# Mutating an antibody Fv against a cellulose binding domain

The target was a cellulose binding domain-containing protein from Pseudonocardiaceae.

Target sequence: MATARVTSSWQGGFQADVTVTNTGTARLNGWTVTWAKSGDQTINSLWNGRLTQTGTSVSVDDVGWNGTLAPGASGSFGYTASGATSTPELTCRVR

Starting antibody: VH: EVKLEESGGGLVQPGGSMKLSCVASGFEVEYVPVNWVRQSPEKGLDWVAEIRDGVNGPVTHYAESVKGRFTISRDDSKNSVYLQMNNLRPEDTGIYYCTPKLGDLYYWGQGTLVTVSA VL: DVVMTQTPLSLPVSLGDQASISCRSSQSLDFNGVPFGLHWFLQKPGQSPKLLIYKGSNRASGVPERFSGSGSGTDFTLKISRVEAEDLGVYFCSQDLNFRWTFGGGTKLEIK

The two are predicted to dock like this:
Amino acid sequence: MATARVTSSWQGGFQADVTVTNTGTARLNGWTVTWAKSGDQTINSLWNGRLTQTGTSVSVDDVGWNGTLAPGASGSFGYTASGATSTPELTCRVR
Amino acid sequence: EVKLEESGGGLVQPGGSMKLSCVASGFEVEYVPVNWVRQSPEKGLDWVAEIRDGVNGPVTHYAESVKGRFTISRDDSKNSVYLQMNNLRPEDTGIYYCTPKLGDLYYWGQGTLVTVSA
Amino acid sequence: DVVMTQTPLSLPVSLGDQASISCRSSQSLDFNGVPFGLHWFLQKPGQSPKLLIYKGSNRASGVPERFSGSGSGTDFTLKISRVEAEDLGVYFCSQDLNFRWTFGGGTKLEIK
């Protein structure tokens, strides 16, 4: 389960955090979060994750230390983007 | 286990240069925001610089008091972060800490002392 | 830059007392009512600072429940419900929003 929250904003951009929470009963051994960029957004930086972009598709893999999640545990990554402040609809795939 | 080893501090005359190193283990510095923060009796804790990952290479930020004189950099193959300090002034004296932020959690090394004195 | 002001500068206590440390920011740190960038650190004598509270009220791993953070907007508080000897040292608040990390001046918690 992945949720995004804006943590700060400024003229022309914003910072957001994405939290990946294991809501199941089994241990997770990694995750990938994907979403489609809305209209005018451009991702400028991303940390605590391994970013891949193709067209409007954004994919972020865990970096190891934040990918192993016991039930109820969470990992996270953050990013900055240009454009209107918004949070995307996220898809989370787990391993 | 997160571990940080700062090094490179010492005594230097005003106007001099010095390069600090921070060797990390337990995480990859490429994907993590890393800061330098210094501590002195006069200024307390005083943020110096940050390096983090960006889509077109590393992104850096500097405190106004060091802008143009200090350069933060990293070498991902050595899992290390550096602070090149030029044109040093007495007010730059302090203990310099390497502080990565893993998720919501800041970690701090043991610090390395920089003394700028004639 | 956002200025962080801590009071008191020194807080003498007896073991077992409640302690309360105030931190005020020159600008609101809230986004949707949450001070995402507000952090508290403890520096014990002879040690580096260590994270105590993040995002205003969340305890870092291994931090005892007697520590609690609260507040929003520009006013924040760290409380220690029953001070123990290992709690002595200097407490710092900080904010790291908008790519600028600024710290309070510190509050020394000491035995009277």

Every structure and binding change here was predicted by computer, and none was measured.

## Design 1: L:Gly37His

Let's begin with L:Gly37His in CDR-L1, where the glycine had no lasting contact with the target. (H: and L: mark the heavy and light chains, each numbered sequentially; target residues have no prefix.) What this mutation did, basically, was boost predicted binding by a lot, and it became the parent sequence.

The histidine hydrogen-bonded to the backbone of Thr7, on a target strand. Elsewhere, H:Phe27 met Trp65, and L:Phe99 reached Gln15 and Trp47. Adding a side chain probably anchored this loop and helped seat the others.

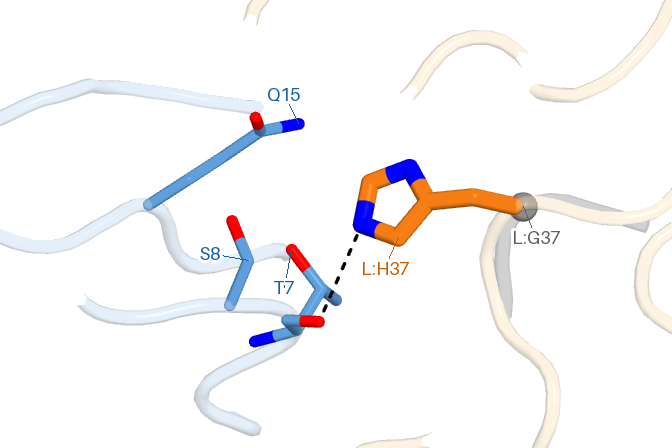
L:Gly37His near Thr7, Ser8 and Gln15, with the old residue gray, the new one orange and the target's residues blue. Throughout, dashed lines are the polar contacts of just the one model drawn; the discussion ignores those that don't recur across predictions.

## Design 2: H:Leu102Ile + L:Phe36Asn

Next came H:Leu102Ile + L:Phe36Asn. The CDR-H3 leucine had rested against Trp65, and the CDR-L1 phenylalanine against Arg5 and Thr7. If I had to sum up the prediction in two words, they'd be "much worse," so the parent stayed.

The complex could not be placed reliably, leaving no new contacts to read. Either mutation, or both, could have been responsible.

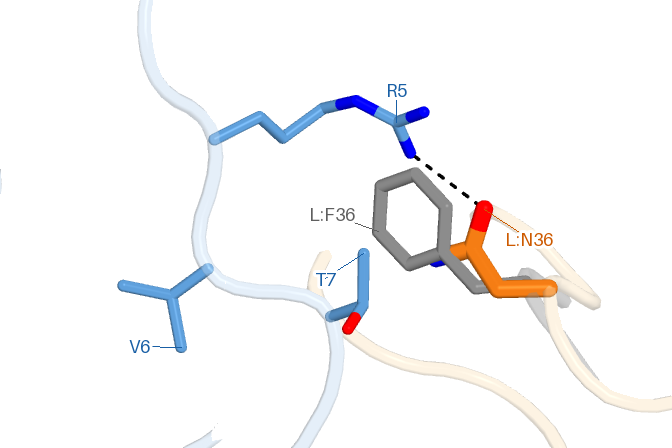
L:Phe36Asn with the target's Arg5, Val6 and Thr7.

## Design 3: H:Leu102Ile

Now take H:Leu102Ile alone, again replacing the leucine beside Trp65. For this variant, predicted affinity relative to the parent sequence fell steeply, and the mutation was dropped.

Again there was no trustworthy binding mode. Isoleucine is just as greasy as leucine but branches closer to the backbone, so I'd infer that shape mattered here. This mutation could account for the previous result by itself, which left L:Phe36Asn unjudged.

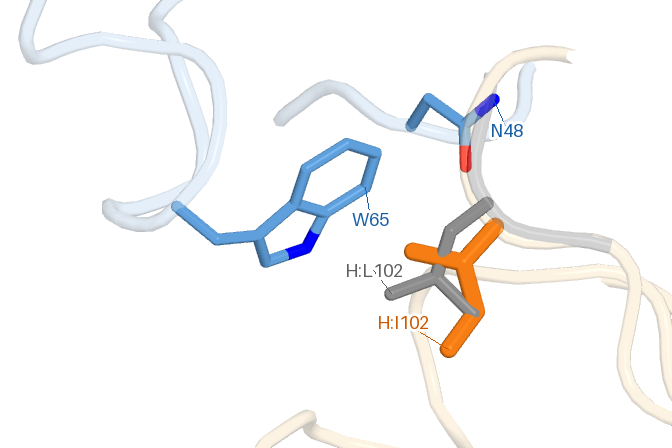
H:Leu102Ile with the target's Asn48 and Trp65.

## Design 4: H:Tyr31Lys

H:Tyr31Lys changed a CDR-H1 tyrosine that lay against Arg50 and Val63, hydrogen-bonded to Arg50, and paired its backbone with that of Asn48. Next to the parent sequence, the variant was predicted to bind worse, and it was set aside.

Lysine kept the backbone pairing and Val63 but lost Arg50. The H:Phe27 contact with Trp65 and the L:Phe99 contact with Trp47 went too. An aromatic ring can lie comfortably along an arginine, whereas another positive charge was probably unwelcome.

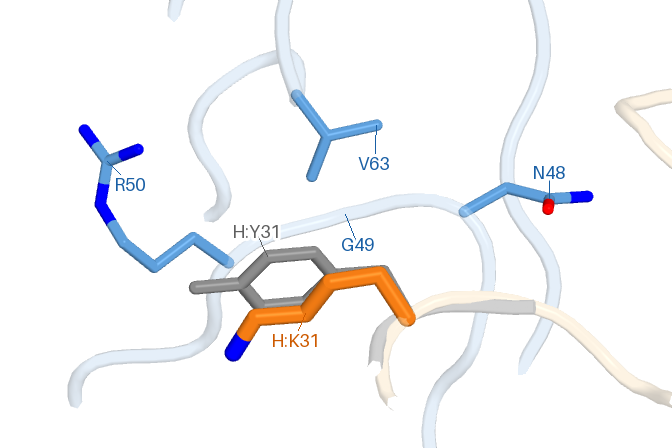
H:Tyr31Lys with the target's Asn48, Gly49, Arg50 and Val63.

## Design 5: H:Gly103Asp + L:Phe99Tyr

In H:Gly103Asp + L:Phe99Tyr, the CDR-H3 glycine had made a backbone hydrogen bond to Asn48, and the CDR-L3 phenylalanine had touched Gln15, Trp47 and Thr80. Summary for this pair: a large predicted setback, with neither mutation retained.

The aspartate settled against Trp65 and hydrogen-bonded to both the side chain and backbone of Ser76. The tyrosine, though, held no consistent contact. I'd suspect its extra hydroxyl fitted poorly, but the pair couldn't establish that.

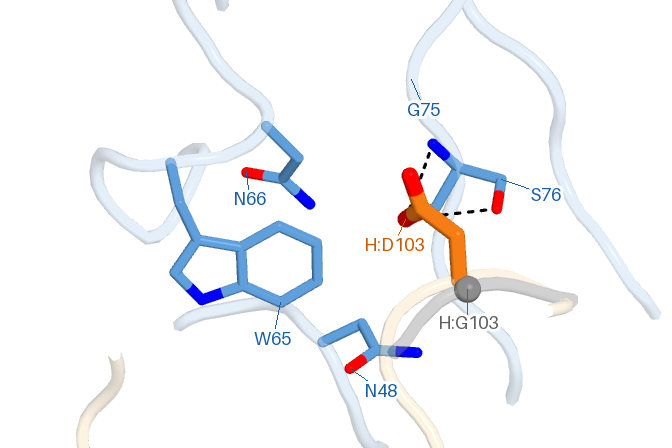
H:Gly103Asp with the target's Asn48, Trp65, Asn66, Gly75 and Ser76.

## Design 6: H:Asp53Ala + L:Phe99Leu

H:Asp53Ala + L:Phe99Leu replaced a CDR-H2 aspartate that only grazed Ser45 and Leu46, along with that same phenylalanine at Gln15, Trp47 and Thr80. Predicted binding after these mutations deteriorated badly, so the parent stood.

The alanine's backbone hydrogen-bonded to Ser45, and H:Glu28 formed a salt bridge with Arg50, but the leucine merely brushed Gln15. Both replacements for L:Phe99 had now lost its packing. That suggested a close fit for phenylalanine, although neither was tested alone.

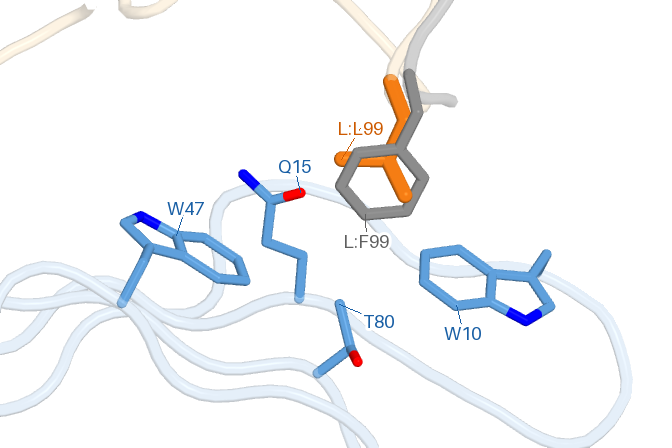
L:Phe99Leu with the target's Trp10, Gln15, Trp47 and Thr80.

## Design 7: H:Val55Tyr

Staying in CDR-H2, we had H:Val55Tyr. The valine had nestled against Ile43 and Asn44, with a backbone-to-backbone hydrogen bond to Asn44. What this mutation did was reduce predicted binding, and it went no further.

Tyrosine preserved the Asn44 contacts but exchanged Ile43 for Gln53. A compact hydrophobic side chain against isoleucine was probably worth more than a big ring reaching toward a polar neighbor.

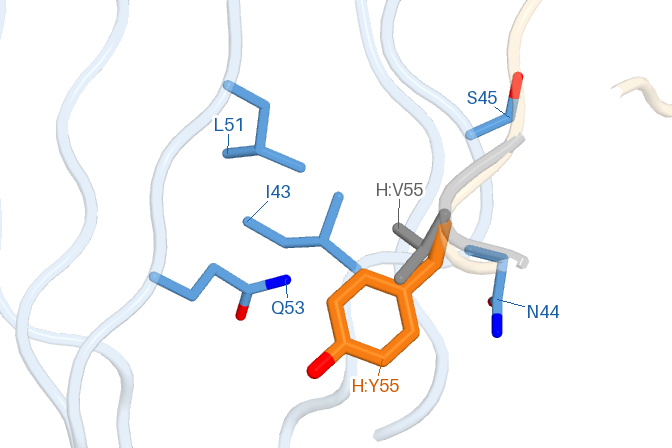
H:Val55Tyr with the target's Ile43, Asn44, Ser45, Leu51 and Gln53.

## Design 8: L:Leu97Lys

L:Leu97Lys involved a CDR-L3 leucine that just skimmed Ser8. My verdict on the prediction would be "far worse," and the leucine stayed.

Lysine skimmed Ser8 too, so the direct contacts explained little. L:Asn98 gained a hydrogen bond to Ser8, while H:Phe27 lost Trp65 and L:Phe99 lost Trp47. Perhaps the leucine had been supporting the antibody's own loops.

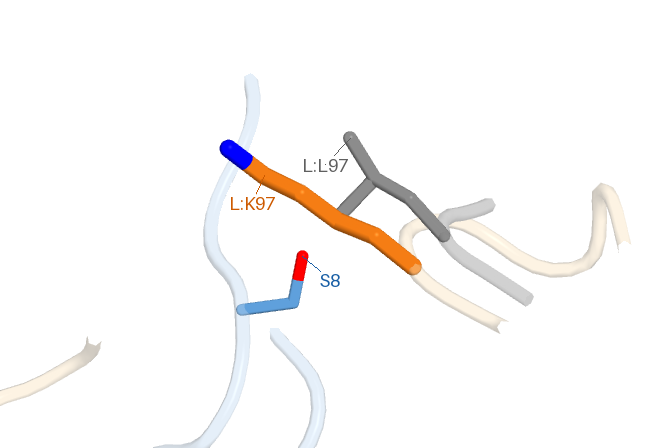
L:Leu97Lys with the target's Ser8.

## Design 9: L:Asp30Thr

Back in CDR-L1, L:Asp30Thr swapped out an aspartate with no regular partner on the target. For this variant, computed affinity stayed about level, and the parent sequence was kept.

Threonine found no partner either. Presumably the negative charge here had contributed little.

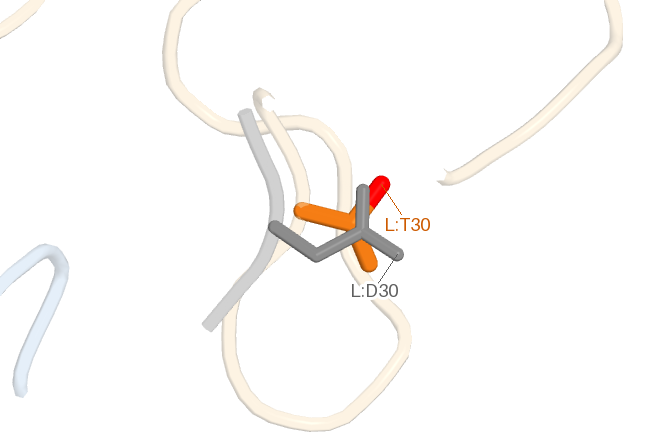
L:Asp30Thr, with no target residue close enough to be drawn.

## Design 10: L:Phe31Leu

One position along was L:Phe31Leu, where the ring had lain across Val6, Thr7 and Ser8. Compared with the parent sequence, this variant was expected to bind less well, and it was not adopted.

Leucine touched the same residues. The H:Glu28 salt bridge to Arg50 and the L:Asn98 hydrogen bond to Ser8 appeared, while H:Phe27 left Trp65. A flat ring may simply have covered this strand better than a branched chain could.

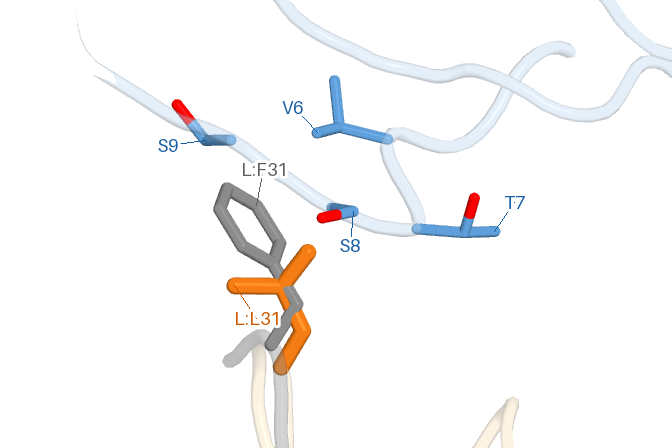
L:Phe31Leu with the target's Val6, Thr7, Ser8 and Ser9.

## Design 11: L:His37Gln

L:His37Gln revisited the histidine that bonded to the Thr7 backbone. Summary for this mutation: a predicted setback, so histidine remained.

Glutamine made the same hydrogen bond, and H:Glu28 paired with Arg50. However, H:Phe27 and H:Val32 came off Trp65, and L:Phe99 came off Gln15. So the hydrogen bond apparently wasn't the whole story, and the rigid ring may have positioned the interface in a way that neither glycine nor glutamine could.

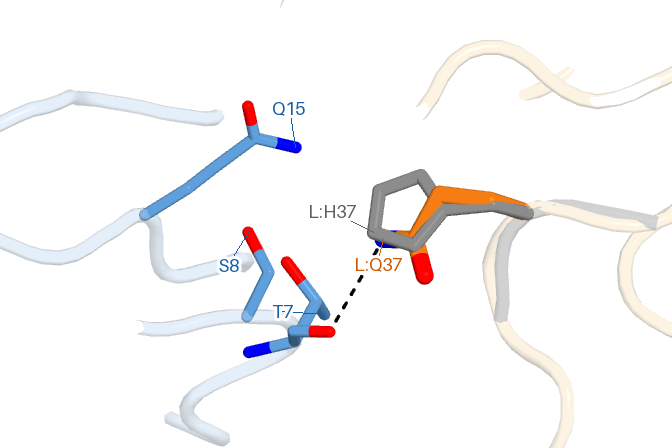
L:His37Gln with the target's Thr7, Ser8 and Gln15.

## Design 12: H:Gly103Asp + L:Phe31Tyr

Then came H:Gly103Asp + L:Phe31Tyr. Recall that the glycine's backbone bonded to Asn48, and the phenylalanine covered Val6, Thr7 and Ser8. Modelled binding after these mutations improved, and both entered the parent sequence.

The aspartate fitted against Trp65, Gly75 and Ser76, hydrogen-bonding to the serine's side chain and backbone. Tyrosine kept the ring's contacts, and H:Glu28 bridged to Arg50. I couldn't divide the credit, but the aspartate was evidently tolerated here, which strengthened the suspicion against L:Phe99Tyr in design 5.

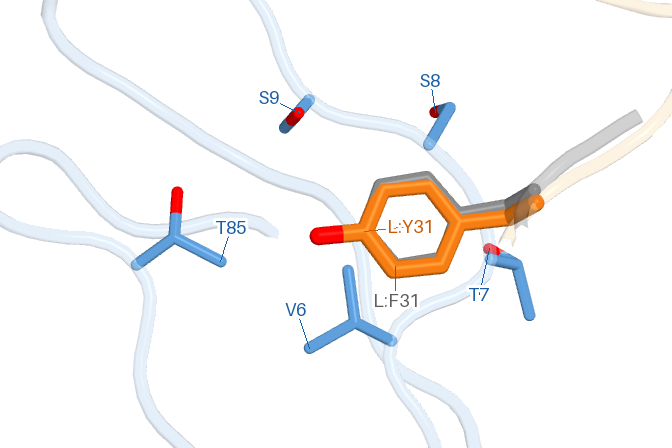
L:Phe31Tyr with the target's Val6, Thr7, Ser8, Ser9 and Thr85.

## Design 13: L:Tyr31Phe + L:Phe36Thr

L:Tyr31Phe + L:Phe36Thr altered both CDR-L1 rings, the first lying over Val6, Thr7 and Ser8, the second over Arg5 and Thr7. What the pair did, basically, was cut predicted binding sharply, and it was discarded.

The restored phenylalanine kept the same neighbors. Threonine still touched Thr7 and traded packing against Arg5 for a hydrogen bond, while L:Asn98 bonded to Ser8. Losing the broad face of L:Phe36 seemed the likelier cost, though the tyrosine's hydroxyl may also have mattered.

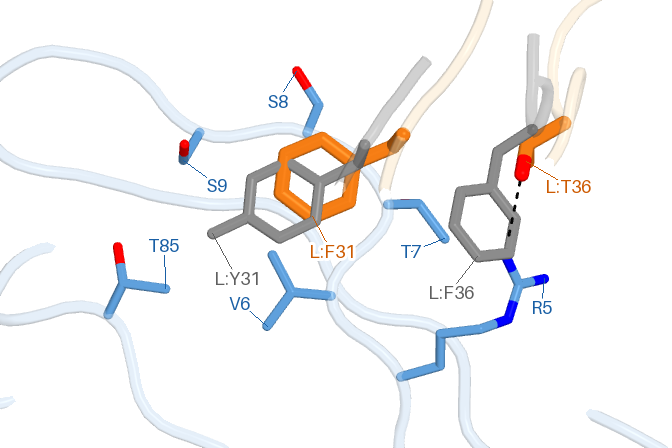
L:Tyr31Phe + L:Phe36Thr with the target's Arg5, Val6, Thr7, Ser8, Ser9 and Thr85.

## Design 14: L:Asn98Ser

L:Asn98Ser shortened a CDR-L3 residue in light contact with Ser8 and Trp10. In a word, the prediction was "worse," and the parent was unchanged.

Serine had no dependable contact, and L:Phe99 lost Trp47, although the H:Asp103 backbone gained a hydrogen bond to Asn48. The asparagine may have helped hold its aromatic neighbor in place.

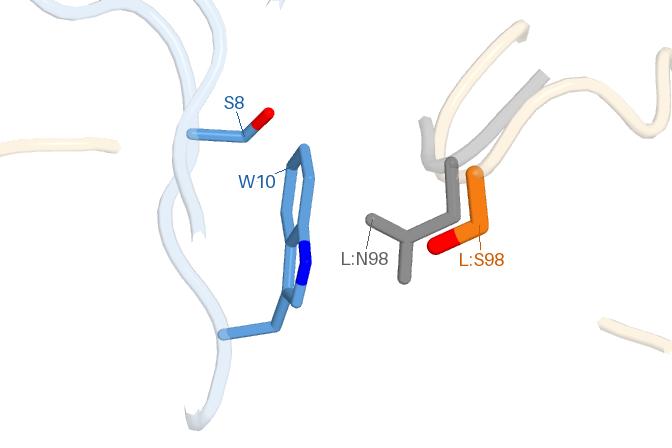
L:Asn98Ser with the target's Ser8 and Trp10.

## Design 15: H:Arg52Phe

With H:Arg52Phe we returned to CDR-H2, where the arginine had leaned on Trp47. For this variant, predicted affinity rose, and it became the parent sequence.

Phenylalanine kept Trp47 and added Ser45. Arginine can stack on tryptophan, but a neutral ring probably covered this patch better, without the cost of partly burying a charge.

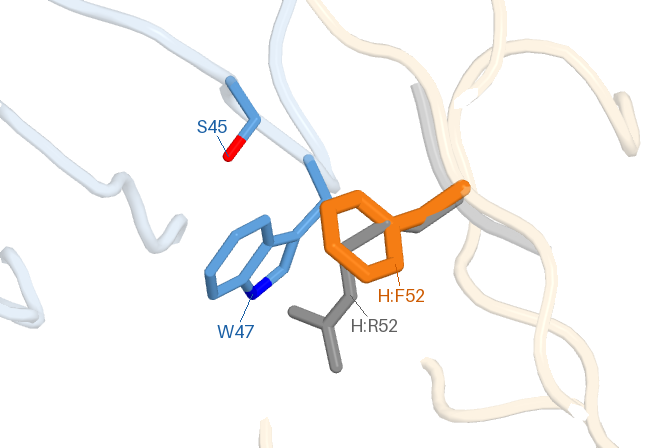
H:Arg52Phe with the target's Ser45 and Trp47.

## Design 16: L:Asp30Ser

L:Asp30Ser took us back to the CDR-L1 aspartate that made no sustained target contact. Next to the parent sequence, the variant was predicted to bind about equally well, so the aspartate stayed.

Serine, like threonine, did not engage the target. This position seemed indifferent among these small polar residues.

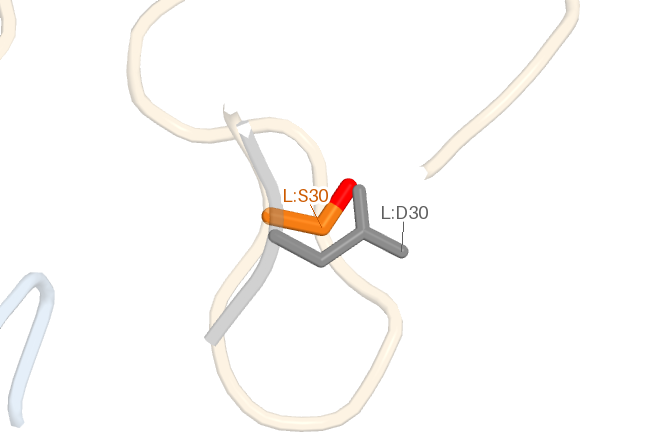
L:Asp30Ser, with no target residue near enough to show.

## What the predictions favored

So the best was design 15, carrying H:Arg52Phe + H:Gly103Asp + L:Phe31Tyr + L:Gly37His. Its interface was modelled with confidence, and its predicted binding was far better than at the start.

Final antibody: VH: EVKLEESGGGLVQPGGSMKLSCVASGFEVEYVPVNWVRQSPEKGLDWVAEIFDGVNGPVTHYAESVKGRFTISRDDSKNSVYLQMNNLRPEDTGIYYCTPKLDDLYYWGQGTLVTVSA VL: DVVMTQTPLSLPVSLGDQASISCRSSQSLDYNGVPFHLHWFLQKPGQSPKLLIYKGSNRASGVPERFSGSGSGTDFTLKISRVEAEDLGVYFCSQDLNFRWTFGGGTKLEIK

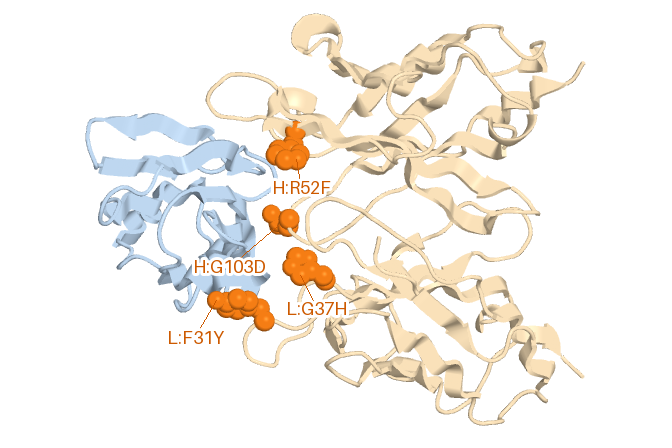
The whole final complex, with the target pale blue, the antibody pale orange and the side chains that differ from the start as orange spheres.

Along the strand from Arg5 to Ser8, the predictions favored rings: histidine at L:37 bonding to the Thr7 backbone, an aromatic at L:31 and probably phenylalanine at L:36. Over Gln15 and Thr80, they appeared to favor phenylalanine at L:99, with L:Leu97 and L:Asn98 left intact beside it.

On the heavy chain, they favored hydrophobic cover for the target's tryptophans, with H:Phe52 on Trp47 and H:Leu102 on Trp65, where H:Phe27 and H:Val32 also sat. They preferred compact H:Val55 at Ile43 and aromatic H:Tyr31 at Arg50. H:Asp103 offered a polar partner for Ser76 and Asn66, though its benefit was never isolated.

They disfavored lysine at H:31 or L:97, isoleucine at H:102, extra bulk at H:55, and trading the interface rings for smaller or more flexible side chains. L:30 looked free to vary among small polar residues. And I wouldn't chase a salt bridge or hydrogen bond at the expense of packing, since those turned up repeatedly in designs predicted to bind worse.